Biochemist: The site on this DNA-binding MarR family transcriptional regulator from Amycolatopsis is mostly helical, with methionine, valine and threonine lying among charged side chains beside a short loop. How does a small binder cover the greasy parts while satisfying the polar ones?

The target sequence: MSSERAELVERILGGSRALSTETVMFHTAIAERSGLSAVESKVADYLARFGPQTPKALSQLSGLAPASITALIDRLVDKGIVARKPHPEDRRKVLIEIDGAMMASAAPMWDHLVRRVREACEGYSDVELETVLRFLADATAITHESTELITKNQGTPRDR

The starting minibinder, 82 residues long: GPTLLQIAKGYARRIVANLDKGDFDEAQRLFTELADIIAASDDPRQVDLANVVLQHVASNADFEMLRRGEKPTFLEDFLSRR

Structure prediction before any mutation:
């Protein structure tokens, strides 16, 4: 790898870290404005993005024990942010679903970010945007894979 | 005055700036200072949110230290305070 290419890769790593920091700051601001704890906000955001989930899926996402995720879900229900719905294929299961009115009322908190990102994209050609999309997909997959490795090591006693 | 979360965000940006220029000693000093401020607060929800920022910064600092061949110390410090 040439010195110039190696430097460019280092700048991409640094840029990714900077974006990650600002993303965390943004999400904590949303949690603060919404009156939610950090983990409550994480669960609500996940439900908003990926739709209804079982409590087991939310326990796995959050790393919370079953009793703790149940208590968290109860708090979100009490705040009117989520609801429990019967699972359509297994009545012994429930799905946790974000409230549609809550989603609509939260949308303005994202308006500035979405608008400014769309504006920034206007400065790129279609080919450049396709390259950015490919990198974002790769970075997402790599980060997920790296997270799974850390989680596996911390959640499983080592045989050493 | 600023909330604990606003203070934490300000510290986070300063810590990142020092990591970027390779001043790990100043980054560690700022990290320790922020951790002490958080520990002194009696606002549980602000502490909860500020700790998310502090933990994220610790992880990024350790990544930067490892990338530059330095011993990672920030997550260990963060965890020792909990």
């Amino acid at each position: 790898m040439s010195s110039e290419r190696a430097e460019l890769v280092e700048r991409i790593l640094g840029g990714s870290r900077a974006l990650s920091t600002e993303t965390v700051m943004f999400h904590t601001a949303i949690a603060e404005r919404s009156g939610l704890s950090a983990v409550e906000s994480k669960v609500a955001d996940y439900l908003a993005r990926f739709g209804p989930q079982t409590p087991k899926a939310l326990s796995q996402l959050s790393g919370l024990a079953p009793a703790s995720i149940t208590a968290l879900i109860d708090r979100l229900v009490d705040k009117g942010i989520v609801a429990r719905k019967p699972h359509p294929e297994d009545r012994r299961k429930v799905l946790i679903e974000i409230d549609g009115a809550m989603m609509a009322s939260a949308a303005p908190m994202w308006d500035h970010l979405v608008r400014r990102v769309r504006e920034a994209c206007e400065g790129y050609s279609d080919v450049e945007l396709e390259t950015v999309l490919r990198f974002l997909a790769d970075a997402t997959a790599i980060t997920h894979e790296s997270t799974e490795l850390i989680t596996k090591n911390q959640g499983t006693p080592r045989d050493r | 005055g600023p909330t604990l979360l606003q203070i934490a965000k300000g510290y986070a940006r300063r810590i990142v700036a020092n990591l970027d220029k390779g001043d790990f000693d100043e980054a560690q000093r700022l990290f320790t200072e922020l951790a002490d401020i958080i520990a002194a607060s009696d606002d549980p929800r602000q502490v909860d949110l500020a700790n998310v920022v502090l933990q994220h910064v610790a992880s990024n600092a350790d990544f930067e230290m490892l990338r530059r061949g330095e011993k990672p110390t920030f997550l260990e410090d963060f965890l020792s305070r909990r």

Structural biologist: We can compare each variant with the running best on which it is built. Every verdict on binding comes from a prediction, so both structures and outcomes are computed rather than measured.

Biochemist: What happens with the binder changes p.Leu5Ile, p.Arg13Lys and p.Arg45Gly?

Structural biologist: In binder helix 1, Leu5 rests against target Thr28 and Glu32, while Arg13 pairs with target Glu22 and touches Met25. In helix 3, Arg45 meets target Gly35. The combination is predicted to be deleterious and is dropped. It yields no reliable bound arrangement, so the contacts cannot say why.

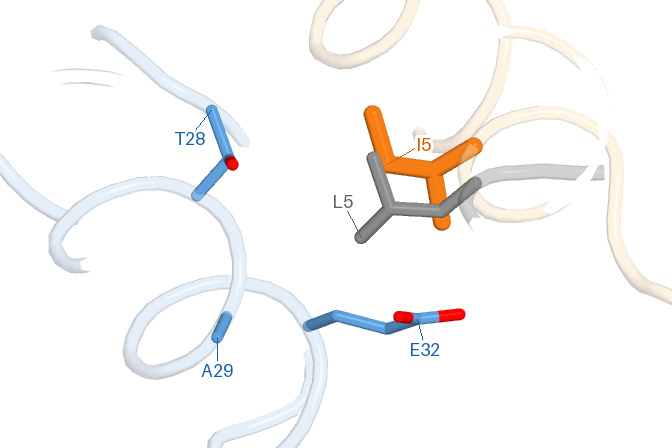
The p.Leu5Ile change near target Thr28, Ala29 and Glu32, with the old side chain gray, the new one orange and target residues blue. Throughout, dashed lines are the polar contacts of just the one model drawn; the text follows the consensus of the predictions, so the two can differ.

Biochemist: And p.Asp48Ile alone?

Structural biologist: Binder Asp48, in helix 3, hydrogen-bonds to the backbone of target Ala38. The variant is predicted to bind far more weakly and cannot be placed with confidence. An isoleucine side chain cannot make that bond, which probably explains the loss.

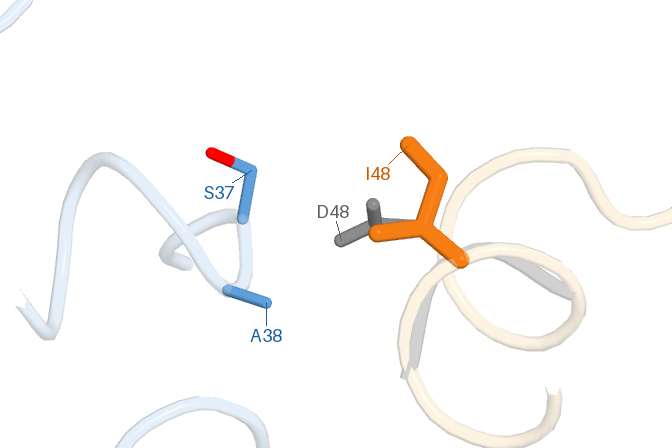
The p.Asp48Ile variant laid onto the earlier design's pose, beside target Ser37 and Ala38.

Biochemist: What about p.Lys9Met with p.Arg13His?

Structural biologist: Both original helix 1 residues touch target Met25. Lys9 also bonds to its backbone, and Arg13 has the salt bridge to target Glu22. The pair is predicted to be neutral, so the starting design stays. Both replacements still touch Met25, and His13 hydrogen-bonds to Glu22. These contacts, with others gained elsewhere, may make up for what is lost.

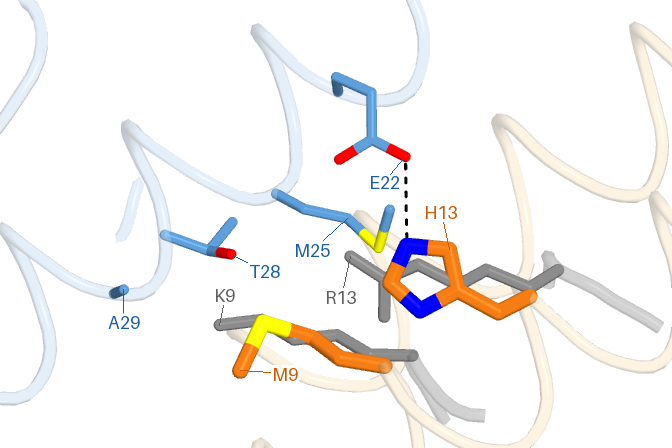
The p.Arg13His and p.Lys9Met changes with target Glu22, Met25, Thr28 and Ala29.

Biochemist: How do p.Gln46Glu and p.Asp48Glu fare?

Structural biologist: Binder Gln46 hydrogen-bonds to target Glu32, near the bond from Asp48 to target Ala38. These changes are predicted to be strongly deleterious, and no dependable complex emerges. Glu46 might repel Glu32, or the longer Glu48 might overshoot its backbone partner; the effects cannot be separated.

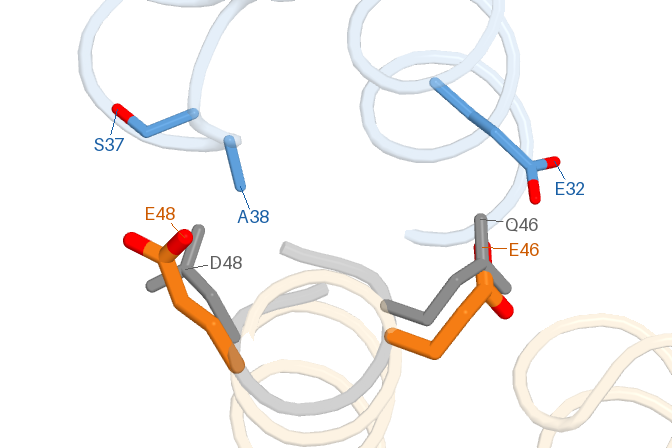
The p.Asp48Glu and p.Gln46Glu changes near target Glu32, Ser37 and Ala38.

Biochemist: What of p.Val53Ile and p.Asn60Gln?

Structural biologist: In binder helix 3, Val53 only grazes target Thr28, and Asn60 hydrogen-bonds to target Thr21. This variant is predicted to bind more tightly and becomes the running best. Ile53 lies against target Met25 and Thr28, while Gln60 gives up the Thr21 bond and leans on target Arg17. Each side chain gains a carbon, so better filling of the interface is plausible, though neither change is tested alone.

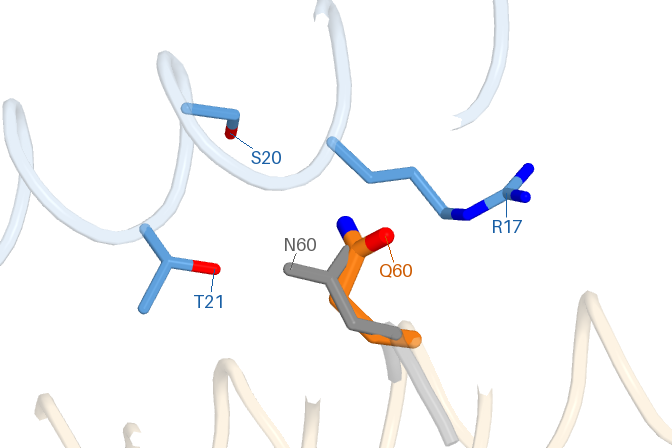
The p.Asn60Gln change with target Arg17, Ser20 and Thr21.

Biochemist: And p.Arg45Met, p.Asp48Tyr and p.Val52Met together?

Structural biologist: Binder Arg45 here touches target Gly35 and bonds to the Glu32 backbone. Asp48 holds target Ala38, and Val52 contacts target Thr28. Much weaker binding is predicted, with no trustworthy placement. Losing the aspartate could be enough, given the earlier single change, but crowding may contribute.

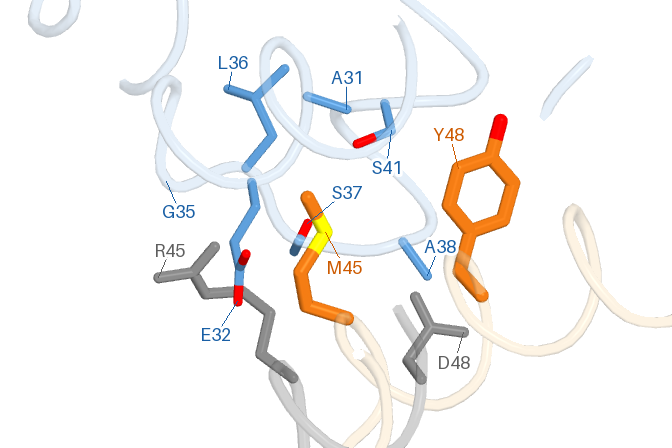
The p.Arg45Met and p.Asp48Tyr changes around target Glu32, Gly35, Leu36, Ser37 and Ala38.

Biochemist: What comes of p.Lys9Gln, p.Val16Asn and p.Arg45Gln?

Structural biologist: Binder Lys9 touches target Met25, Val16 in the same helix touches target Thr21, and Arg45 meets target Glu32 and Gly35. The set is predicted to be beneficial and is carried forward. Gln9 adds a bond to the Met25 backbone, Asn16 bonds to target Arg17 and Thr21, and Gln45 bonds to the backbone of target Ala31 and Leu36. Amides both donate and accept hydrogen bonds, which probably suits these polar surroundings, but the credit belongs to the group.

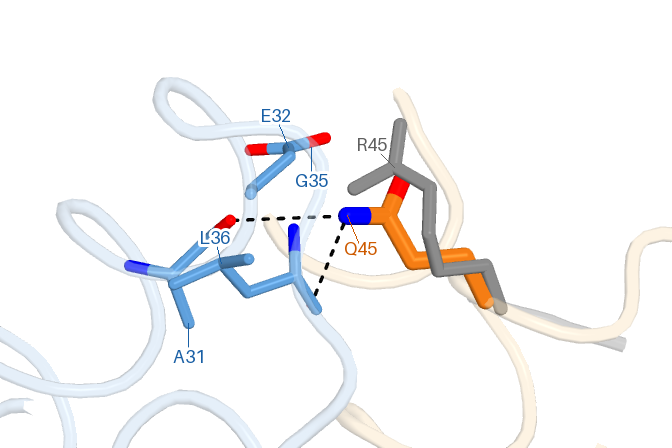
The p.Arg45Gln change beside target Ala31, Glu32, Gly35 and Leu36.

Biochemist: How about p.Asp20Gly with p.Gln46Phe?

Structural biologist: Asp20, in binder helix 1, forms a salt bridge with target Arg17, and Gln46 bonds to target Glu32. This variant is predicted to bind more weakly and is set aside. Gly20 hardly reaches Arg17, and Phe46 finds no lasting partner. Losing either polar interaction could matter, and glycine may also loosen the helix.

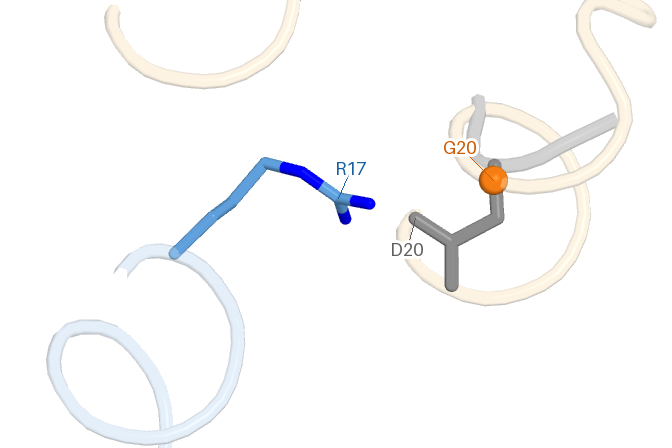
The p.Asp20Gly change beside target Arg17.

Biochemist: And p.Gln55Lys with p.Leu66Ile?

Structural biologist: Neither original residue in binder helix 3 has a consistent contact with the target. The pair is predicted to be beneficial, giving a new running best. The replacements make no steady contact either, so the contacts do not explain the gain.

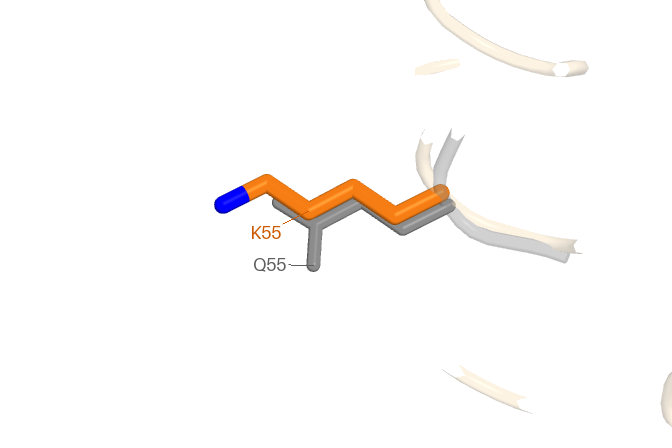
The p.Gln55Lys change, with no target residue near enough to draw.

Biochemist: What happens with p.Asp48Gly, p.Leu49Asp and p.Gln60Asp?

Structural biologist: Binder Asp48 touches target Ser37 and bonds to Ala38. Leu49 nestles among target Thr28, Ala31, Glu32 and Ala38, and Gln60 lies against target Arg17. The combination is predicted to be highly deleterious, and its position on the target is uncertain. Besides removing Asp48, it puts a carboxylate where leucine sat near Glu32, which is probably costly too.

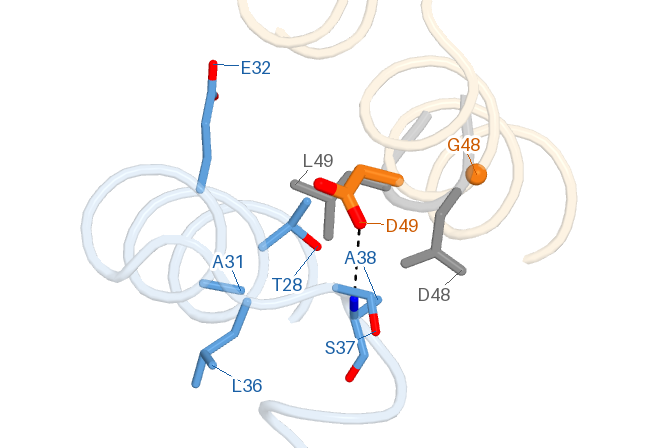
The p.Leu49Asp and p.Asp48Gly changes near target Thr28, Ala31, Glu32, Ser37 and Ala38.

Biochemist: What does p.Phe63Gln do?

Structural biologist: Phe63, in binder helix 3, makes no persistent target contact. The variant is predicted to bind more tightly, and the change is kept. Gln63 has no regular partner on the target either. An effect on the binder's own structure is possible, but the contacts offer no explanation.

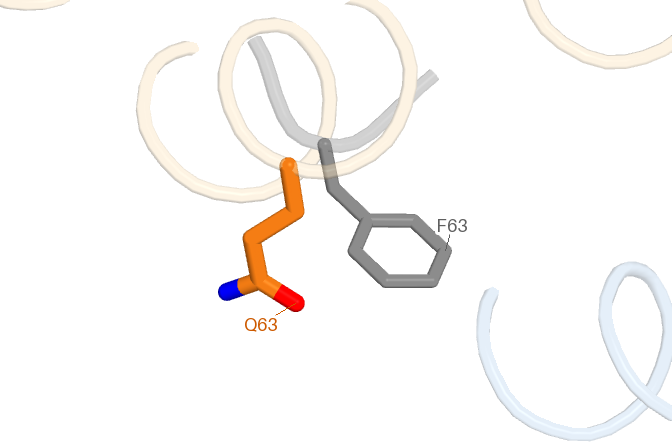
The p.Phe63Gln change, with no target residue within drawing range.

Biochemist: How do p.Leu49Phe and p.Glu64Gln compare?

Structural biologist: Binder Leu49 sits among target Thr28, Ala31, Glu32 and Ala38. Farther along helix 3, Glu64 pairs with target Arg17, though it lies near the like-charged Glu10. This variant is predicted to bind much more weakly. Phe49 keeps leucine's neighbours and adds target Ser37, while Gln64 touches and hydrogen-bonds to Arg17. However, binder Asp48 loses its Ala38 bond and Val52 leaves Thr28. The ring may wedge this region apart, although the lost salt bridge could also be responsible.

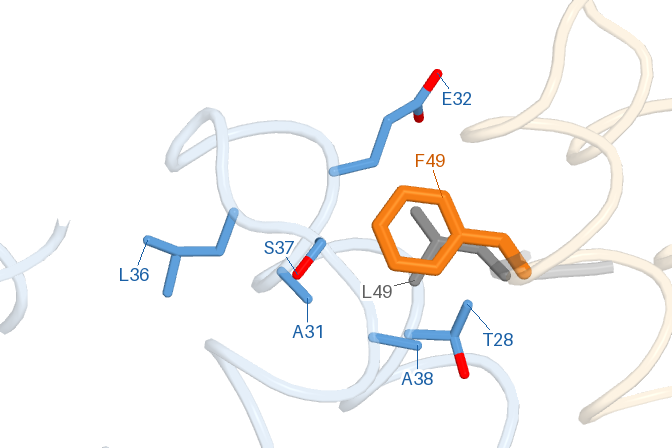
The p.Leu49Phe change among target Thr28, Ala31, Glu32, Ser37 and Ala38.

Biochemist: What about p.Gln9Leu, p.Asp20Tyr and p.Gln60Tyr?

Structural biologist: Binder Gln9 touches target Met25, while Asp20 pairs with target Arg17 and Gln60 rests against it. Together the changes are predicted to be strongly deleterious. Leu9 and Tyr60 retain those partners, but Tyr20 has none, and binder Leu19 also loses Arg17. A poorer hold on that arginine is a reasonable guess, consistent with the earlier variant lacking Asp20.

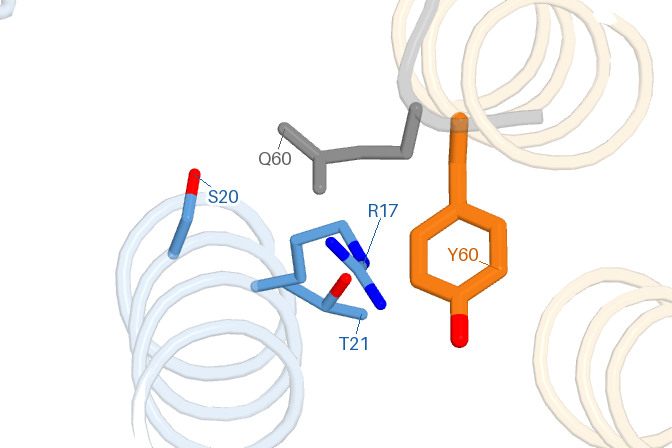
The p.Gln60Tyr change with target Arg17, Ser20 and Thr21.

Biochemist: And p.Thr3Leu with p.Ala12Leu?

Structural biologist: Thr3, in a binder loop, just brushes target Glu32, and Ala12 in helix 1 lightly meets target Thr21 and Met25. The prediction is for far weaker binding. Leu3 makes no stable contact. Leu12 presses against Thr21 and Met25, but binder Arg13 loses Met25, Val52 loses target Thr28, and His56 loses its bond to the Thr21 backbone. The added bulk at position 12 may be displacing its neighbours.

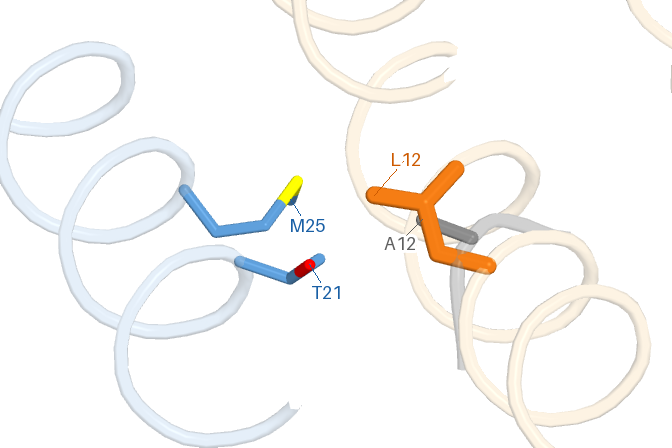
The p.Ala12Leu change beside target Thr21 and Met25.

Biochemist: What is the effect of p.Arg67Ser?

Structural biologist: Arg67, in binder helix 3, forms a salt bridge with target Glu10. The change is predicted to be neutral and is not adopted. Ser67 loses that contact, while binder Gln60 gains bonds to target Thr21 and the Arg17 backbone. Perhaps the bridge contributes little, or the new bonds offset its loss.

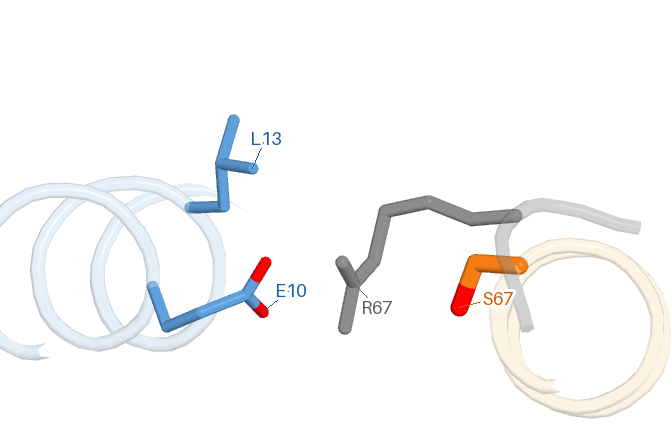
The p.Arg67Ser change near target Glu10 and Leu13.

Biochemist: Which design is best overall?

Structural biologist: The one carrying p.Lys9Gln, p.Val16Asn, p.Arg45Gln, p.Val53Ile, p.Gln55Lys, p.Asn60Gln, p.Phe63Gln and p.Leu66Ile. It is predicted to bind far more tightly than the start, with a confidently modelled interface.

Its sequence: GPTLLQIAQGYARRINANLDKGDFDEAQRLFTELADIIAASDDPQQVDLANVILKHVASQADQEMIRRGEKPTFLEDFLSRR

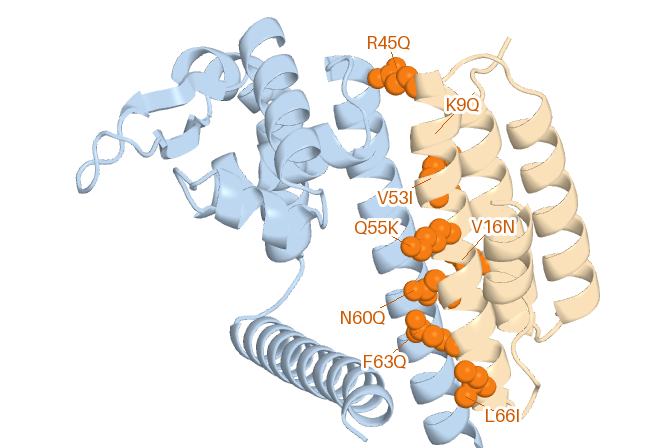
The whole final complex, with the target pale blue, the binder pale orange and side chains that differ from the start as orange spheres.

Biochemist: So what does this target want from a binder?

Structural biologist: The predictions favor moderately sized aliphatic side chains in the middle, with binder Leu5, Leu49, Val52 and Ile53 covering the patch around target Met25, Thr28 and Ala31. Beside the target loop they favor hydrogen bonds to backbone, from binder Gln45 and especially Asp48, since every variant replacing that aspartate is predicted to bind far more weakly.

Around target Arg17, the favored design places the acids Asp20 and Glu64, with Asn16, Leu19 and Gln60 alongside. Binder His56, never varied, bonds to target Ser20 and Thr21, while Arg13 and Gln46 give target Glu22 and Glu32 polar partners. Positive charge appears dispensable at binder positions 9, 13 and 67.

The predictions argue against replacing Asp48 and, less certainly because those changes come in groups, against a ring or an acid at binder position 49, bulk at 12, and removing the acids that face target Arg17.